User: The target is peptide-methionine (R)-S-oxide reductase.

Target sequence: MFCSDFSFLFREYWNTKTPGTYHCICCDTPLFESSTKFDSGTGWPSYYQPIGDNVKSKLDLSIIFMPRQEVLCATCDAHLGHVFDDGPPPTGKRYCINSASLKLKPK

Starting minibinder: HKNLMANFSKEEKKEVRKIFRMMGKVIDYPPSEEEIEKAFKKIEKKIEKLPFKKAKKRLKEILKRYKEIVAKQ

Predicted starting complex, target first:
């Protein structure tokens, strides 16, 4: 199958500007507000801040010599993606989130 | 506000959390179609081995929806 068919897995929400709340696909916990979403230029939906304490992070050593911070749903531990320190104000954080892990509930 | 985790006992929650974390990692780096299929089969095997009938049934339903989302994207 063509590799391009899988490029859509993280694209569904990367350019979406619809107001609303992004929920965990596994347990329906609200994770990100659309107002914190920004274009990171990566092709992945990116957010600079989660809703409250509804995500958590853990050190990820799965790639040798490239430590990252894995982002999990705080309620159900669903893997959502990774967070980086190269994000915009006010937080300086870039939550790089897999769109397949999210469901947008529009306002 | 629905919280699906509230439907599980403490022991069930422990296994459900492991499965949800594995599910999210299936597409963490854009894998080939073959790698996706292999990862889902591994998760299916782990779910089938669980002794918790309620958790097993619910995880199968959630995994089915997740596979549909992945195939649609």
């Amino acid at each position: 199958m063509f590799c391009s068919d899988f490029s859509f897995l993280f694209r569904e929400y990367w350019n979406t500007k619809t107001p609303g709340t992004y929920h965990c696909i596994c347990c329906d916990t609200p994770l990100f507000e659309s107002s914190t979403k920004f274009d990171s230029g990566t092709g992945w939906p990116s957010y600079y801040q989660p809703i409250g304490d509804n995500v958590k992070s853990k050190l990820d050593l799965s790639i040798i010599f490239m430590p990252r911070q894995e982002v999990l749903c705080a309620t159900c531990d669903a893997h959502l993606g990774h967070v980086f320190d190269d994000g915009p104000p006010p937080t300086g954080k870039r939550y790089c989130i897999n769109s397949a892990s999210l469901k947008l509930k529009p306002k | 506000h629905k919280n699906l985790m509230a439907n599980f006992s403490k022991e069930e929650k422990k296994e459900v959390r492991k499965i949800f974390r594995m599910m999210g990692k299936v597409i963490d780096y854009p894998p080939s179609e073959e790698e996706i299929e292999k990862a889902f089969k591994k998760i299916e095997k782990k779910i089938e081995k669980l002794p918790f009938k309620k958790a097993k049934k619910r995880l199968k339903e959630i995994l089915k929806r997740y596979k549909e989302i992945v195939a649609k994207q």

Advisor: All structures and outcomes here are computed, not measured experimentally.

User: What does Ser32Val do in the binder loop before helix 2?

Advisor: It is predicted to impair binding, so the starting sequence remains the working design. Ser32 has no stable target contact, and the valine variant cannot be placed reliably, leaving the loss unexplained.

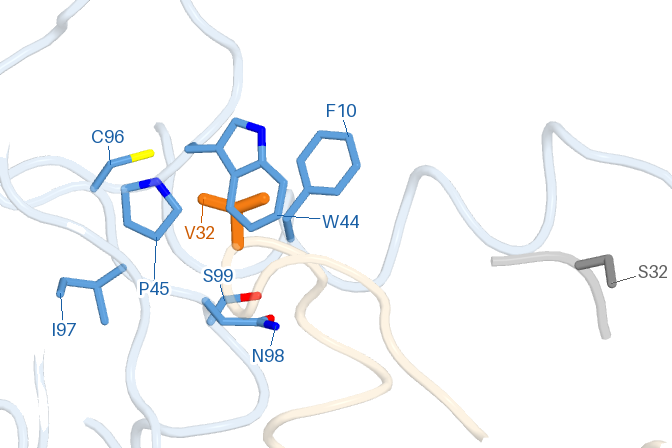
Ser32Val overlaid on the earlier pose near target Trp44 and Asn98, with the old side chain gray, the new orange and target residues blue. Each close-up shows one of several predicted models, with close polar atoms joined by dashes; a bond that most other predictions lack is treated as absent in the text.

User: And Ile62Val, in helix 3?

Advisor: Predicted binding is improved, and the mutation is kept. Isoleucine only grazes target Cys26, whereas the smaller valine packs against it. Binder residues 3 to 5 also gain contacts while Ile27 and Ile69 lose some, suggesting that valine lets the binder settle differently.

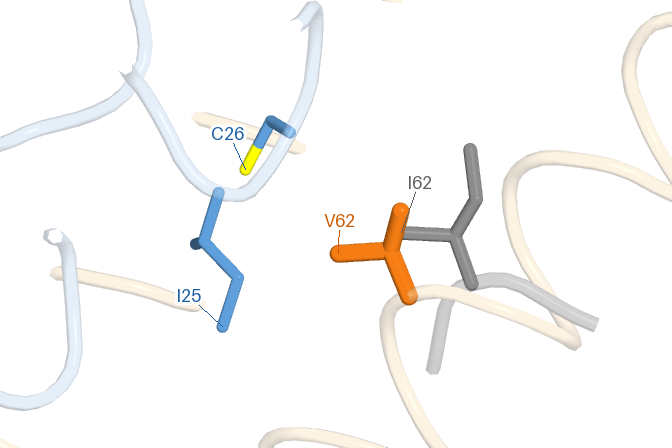
Ile62Val beside target Ile25 and Cys26.

User: What about His1Val, at the N-terminus?

Advisor: It is predicted to be neutral, so His1 stays. Valine still rests on target Pro30 but loses the hydrogen bond to the backbone of target Asp28, which appears dispensable.

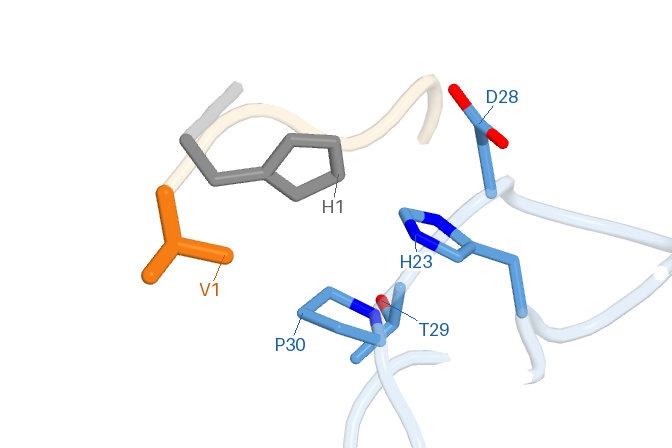
His1Val with target Asp28 and Pro30.

User: How does Ile69Leu fare in helix 3?

Advisor: Predicted binding is essentially unchanged, and Ile69 is retained. Isoleucine touches target Phe10 and Ala100, while the similarly hydrophobic leucine reaches only Ala100, at no evident cost.

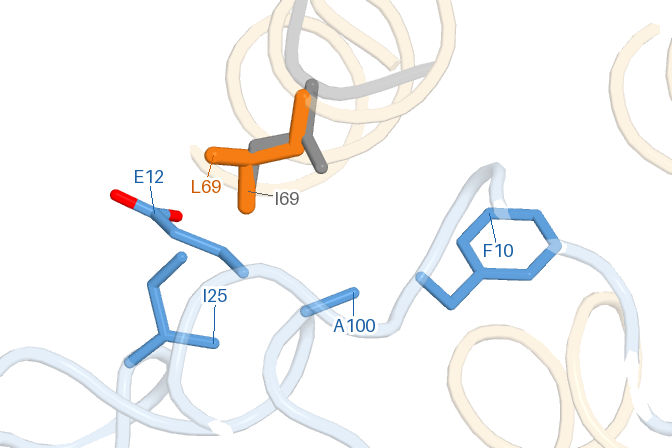
Ile69Leu near target Phe10 and Ala100.

User: Suppose Ile27Met in helix 1 comes with Arg65His in helix 3?

Advisor: The pair is predicted to improve binding and joins the working design. Met27 keeps the contact with target Phe10 and adds a backbone hydrogen bond to target Ser4. His65 still lies against target Ile25 and gains a hydrogen bond to the Ala100 backbone. Either new bond could contribute.

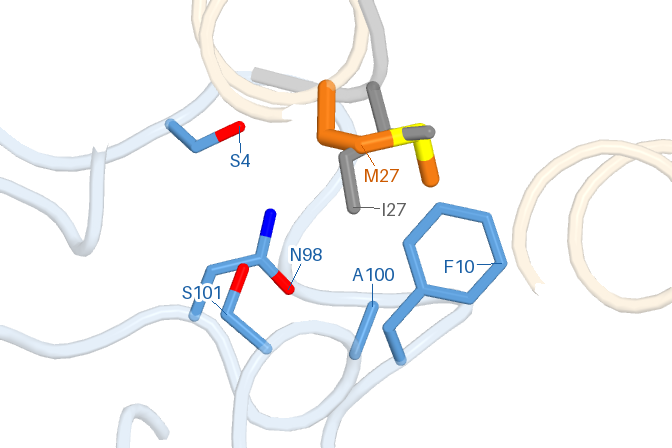
Ile27Met with target Ser4 and Phe10.

User: What happens with Met5Ile in the N-terminal loop and Glu33Lys in helix 2?

Advisor: Together they are predicted to be beneficial, and both carry forward. The contacts do not show why: Ile5 covers target Cys27, Thr75 and Cys76 just as methionine does, and neither residue at binder position 33 steadily touches the target here.

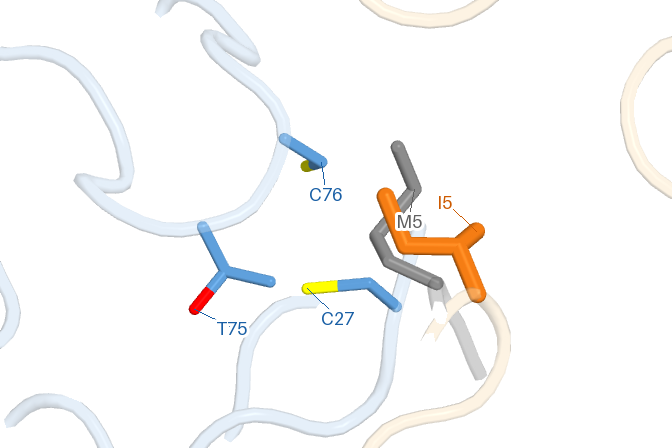
Met5Ile against target Cys27, Thr75 and Cys76.

User: And Arg17Lys with Lys25Ala, both in helix 1?

Advisor: Predicted binding stays about the same, so neither is adopted. Lys17 preserves the positive charge and the packing against target Cys76 and Asp77, but lacks arginine's hydrogen bond to the Thr75 backbone. Ala25 still touches target His79, so a long side chain seems unnecessary there.

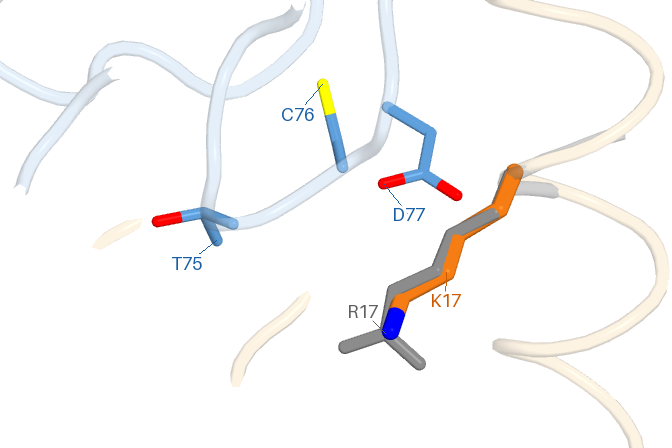
Arg17Lys beside target Thr75, Cys76 and Asp77.

User: What does Asp28Asn do in helix 1?

Advisor: It is predicted to be deleterious and is dropped. Asparagine still packs against and hydrogen-bonds to target His79, but the backbone hydrogen bond to target Ser4 disappears. Since the two side chains are nearly the same shape, aspartate's negative charge may matter.

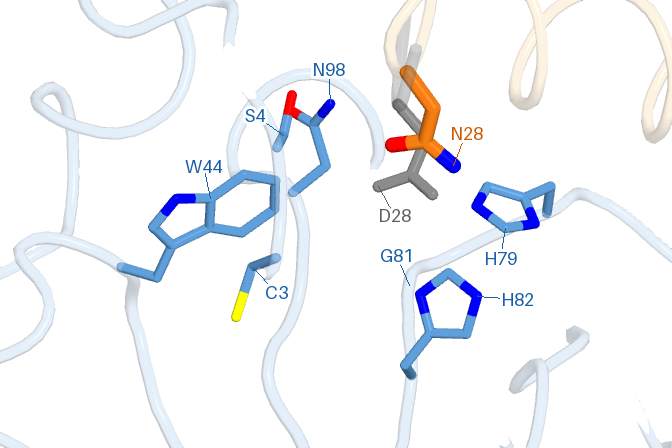
Asp28Asn among target Ser4, His79 and Asn98.

User: How about Arg17Asp with Gly24Leu, in the same helix?

Advisor: Predicted binding is greatly reduced, and both are discarded. The variant has no dependable pose. Asp17 would put a negative charge near target Asp77, and leucine might crowd target His79, which Gly24 just brushes. Either could be responsible.

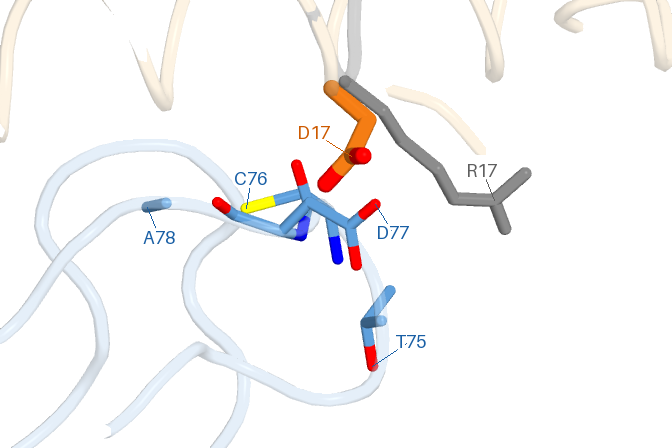
Arg17Asp superimposed on the earlier pose, near target Cys76 and Asp77.

User: What of Arg21Lys with Asp28Glu, also in helix 1?

Advisor: They are predicted to impair binding severely and are not kept. Lys21 maintains the salt bridge to target Glu70 but loses arginine's packing against Leu72. The longer Glu28 keeps its bonds to target Ser4 and His79 and adds one to His82. Both charges are conserved, so shape probably matters at one or both positions.

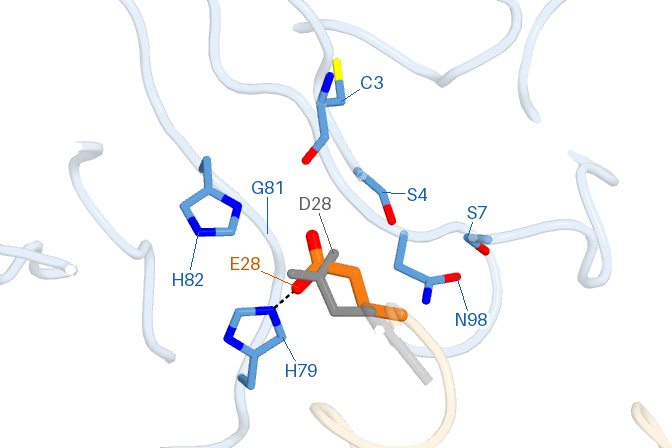
Asp28Glu with target Ser4, His79 and His82.

User: And Asp28Ala, combined with Arg58Gly in helix 3?

Advisor: This is predicted to be strongly deleterious, so the working design stands. No reliable pose emerges. The mutations remove the side chains that hydrogen-bond to target His79 and to the backbone of target Ile25 and Cys26, respectively. Glycine may also loosen the helix.

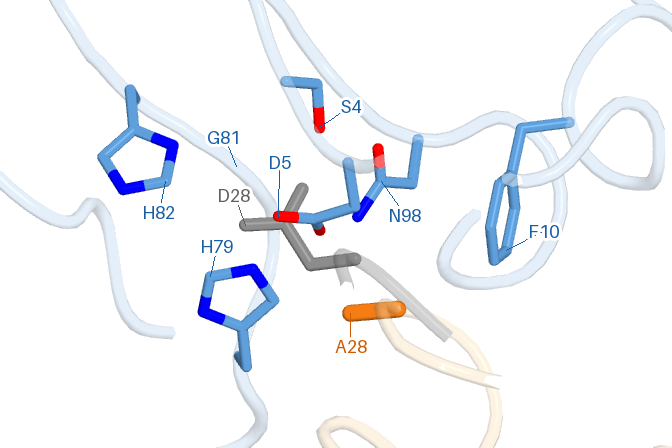
Asp28Ala near target Ser4 and His79.

User: What if Lys25Ala is paired with Tyr66Trp in helix 3?

Advisor: Predicted binding is reduced, and the pair is set aside. Trp66 trades tyrosine's hydrogen bond to target Ser101 for one to the Ala100 backbone and reaches Phe10. The binder shifts, with Ala25 leaving target His79 and Leu4 losing its backbone bond to target Cys27. Lys25Ala is tolerated in an earlier pair, which points tentatively to tryptophan's bulk.

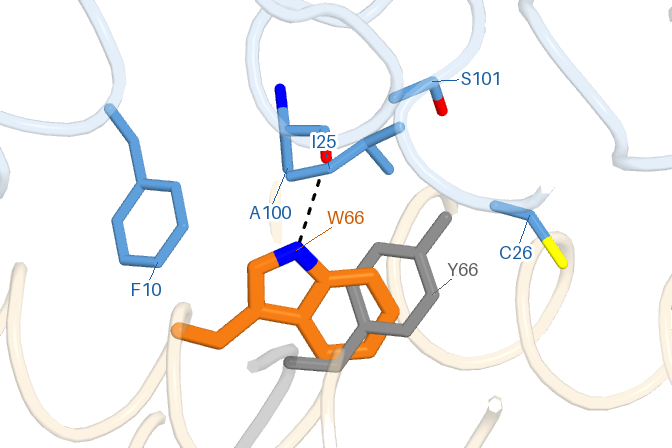
Tyr66Trp with target Phe10, Ala100 and Ser101.

User: How do Pro30Gly, in the loop after helix 1, and Ile36Val, in helix 2, fare?

Advisor: They are predicted to improve binding, and both enter the working design. Gly30 gives up most of proline's contact with target Phe6, while Val36 stays against target Phe8. Binder Tyr29 gains packing with target Asp5 and His79 and a hydrogen bond to Asp60. A more flexible loop may allow this, though neither mutation is isolated.

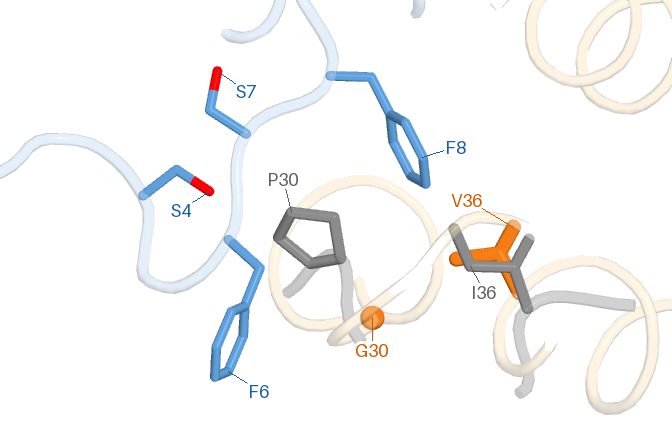
Pro30Gly and Ile36Val beside target Phe6 and Phe8.

User: What about Asn3Leu in the N-terminal loop, with Asp28Lys?

Advisor: Predicted binding falls sharply, and neither is retained. Leu3 touches target Thr29 instead of Thr75. Lys28 lies against target Asp5, forfeiting aspartate's hydrogen bonds to Ser4, His79 and Asn98. Losing that network plausibly contributes.

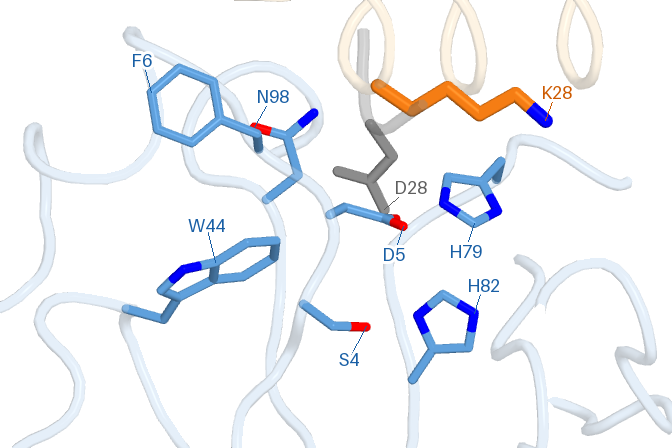
Asp28Lys among target Asp5, His79 and Asn98.

User: And Asn3Tyr with Tyr66Val?

Advisor: The combination is predicted to impair binding greatly and is rejected. Tyr3 leaves target Thr75 and scarcely reaches Cys27. Val66 still touches target Ala100 but has no hydroxyl to offer Ser101. The binder moves, again breaking the backbone bond between its Leu4 and target Cys27.

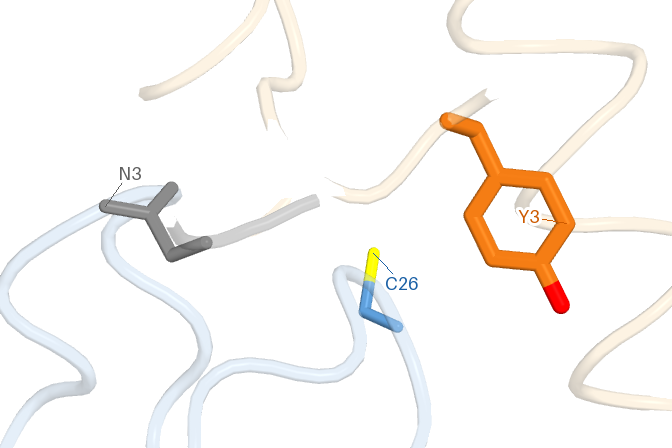
Asn3Tyr near target Cys26, with the old binder overlaid on the new pose.

User: What follows from Phe20Lys in helix 1 plus Lys33Trp?

Advisor: Predicted binding is much reduced, so both are dropped. Lys20 meets the same target residues as phenylalanine, Cys26, Cys76 and Ala78, but burying a charge on that largely nonpolar patch is probably costly. Trp33 also loses the contact that Lys33 now makes with target Phe8, so the cause is uncertain.

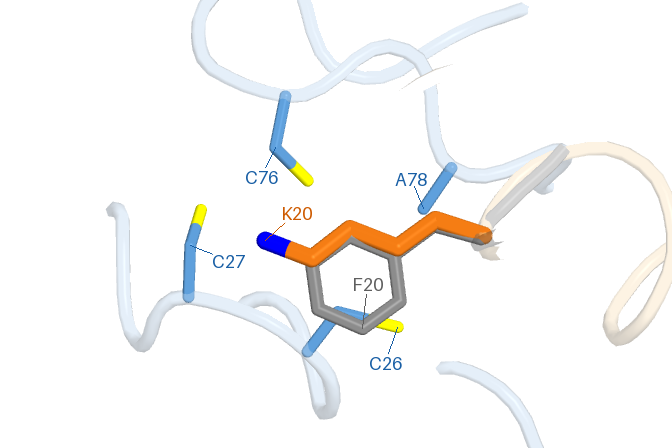
Phe20Lys against target Cys26, Cys76 and Ala78.

User: What does Ile69Leu do in the current working design?

Advisor: It is again predicted to be neutral, and Ile69 stays. This time both side chains touch target Phe10 and Ala100, suggesting that either hydrophobic shape fits.

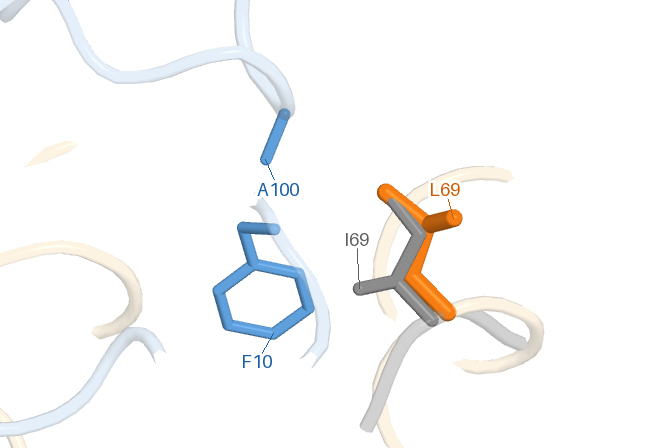
Ile69Leu with target Phe10 and Ala100.

User: And Lys33Ile?

Advisor: Predicted binding is about unchanged, so Lys33 remains. Both residues lean on target Phe8, which implies that lysine's hydrocarbon stretch serves as well as isoleucine and its charge is not essential.

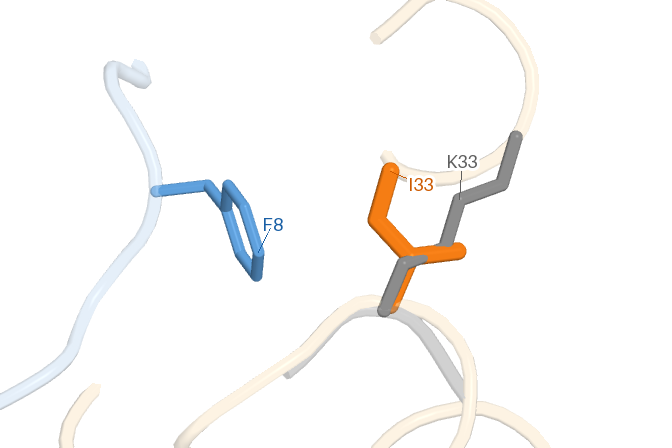
Lys33Ile beside target Phe8.

User: How about Asp28Met with Gly30Trp?

Advisor: The pair is predicted to be deleterious and is not adopted. Met28 spreads across target Ser4, Trp44, His79 and Asn98 and keeps the backbone bond to Ser4, but loses the hydrogen bonds to His79 and Asn98. Trp30 packs against target Phe6, while binder Pro31 loses that contact. The added packing apparently fails to repay these losses.

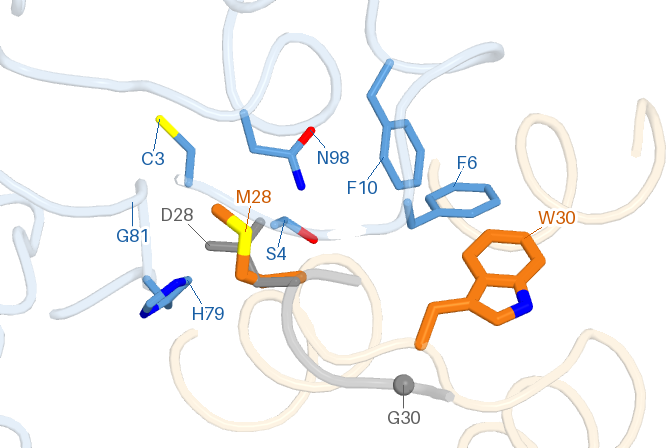
Asp28Met and Gly30Trp near target Phe6, His79 and Asn98.

User: Which design is best overall?

Advisor: The working design carrying Met5Ile, Ile27Met, Pro30Gly, Glu33Lys, Ile36Val, Ile62Val and Arg65His. Its predicted binding is greatly improved over the start, and its interface is modelled with confidence.

Final sequence: HKNLIANFSKEEKKEVRKIFRMMGKVMDYGPSKEEVEKAFKKIEKKIEKLPFKKAKKRLKEVLKHYKEIVAKQ

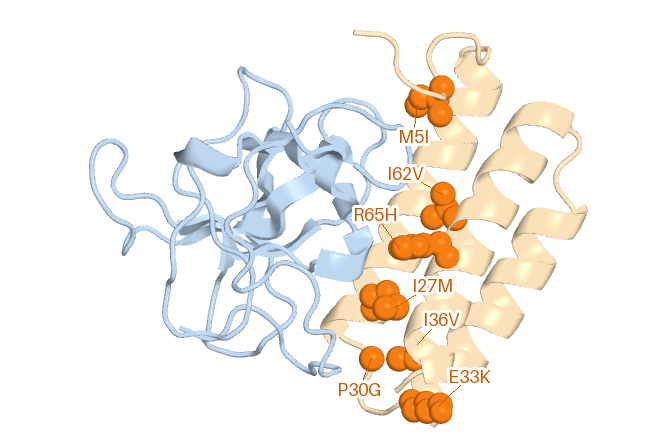
The final complex, with the target pale blue, the binder pale orange and mutated side chains as orange spheres.

User: What does this target want from a binder?

Advisor: In helix 1, the predictions favor hydrophobic Phe20 against target Cys26, Cys76 and Ala78, a positive residue at 17 near target Asp77, and Arg21 paired with target Glu70. They also favor short, acidic Asp28 bonded to target His79 and Asn98. Every variant replacing it fares worse, although only asparagine is tested alone.

In helix 3, they favor compact Val62 on target Cys26, hydrogen bonds from Arg58 and His65 to the target backbone and from Tyr66 to target Ser101, and isoleucine or leucine at 69. Elsewhere, binder Leu4 pairs its backbone with target Cys27, and Tyr29 gains contacts when Gly30 and Val36 are present.

The predictions argue against a charge at binder position 20, an acid at 17 together with bulk at 24, and resizing Tyr66. These warnings come from paired mutations, so each residue's share remains an inference.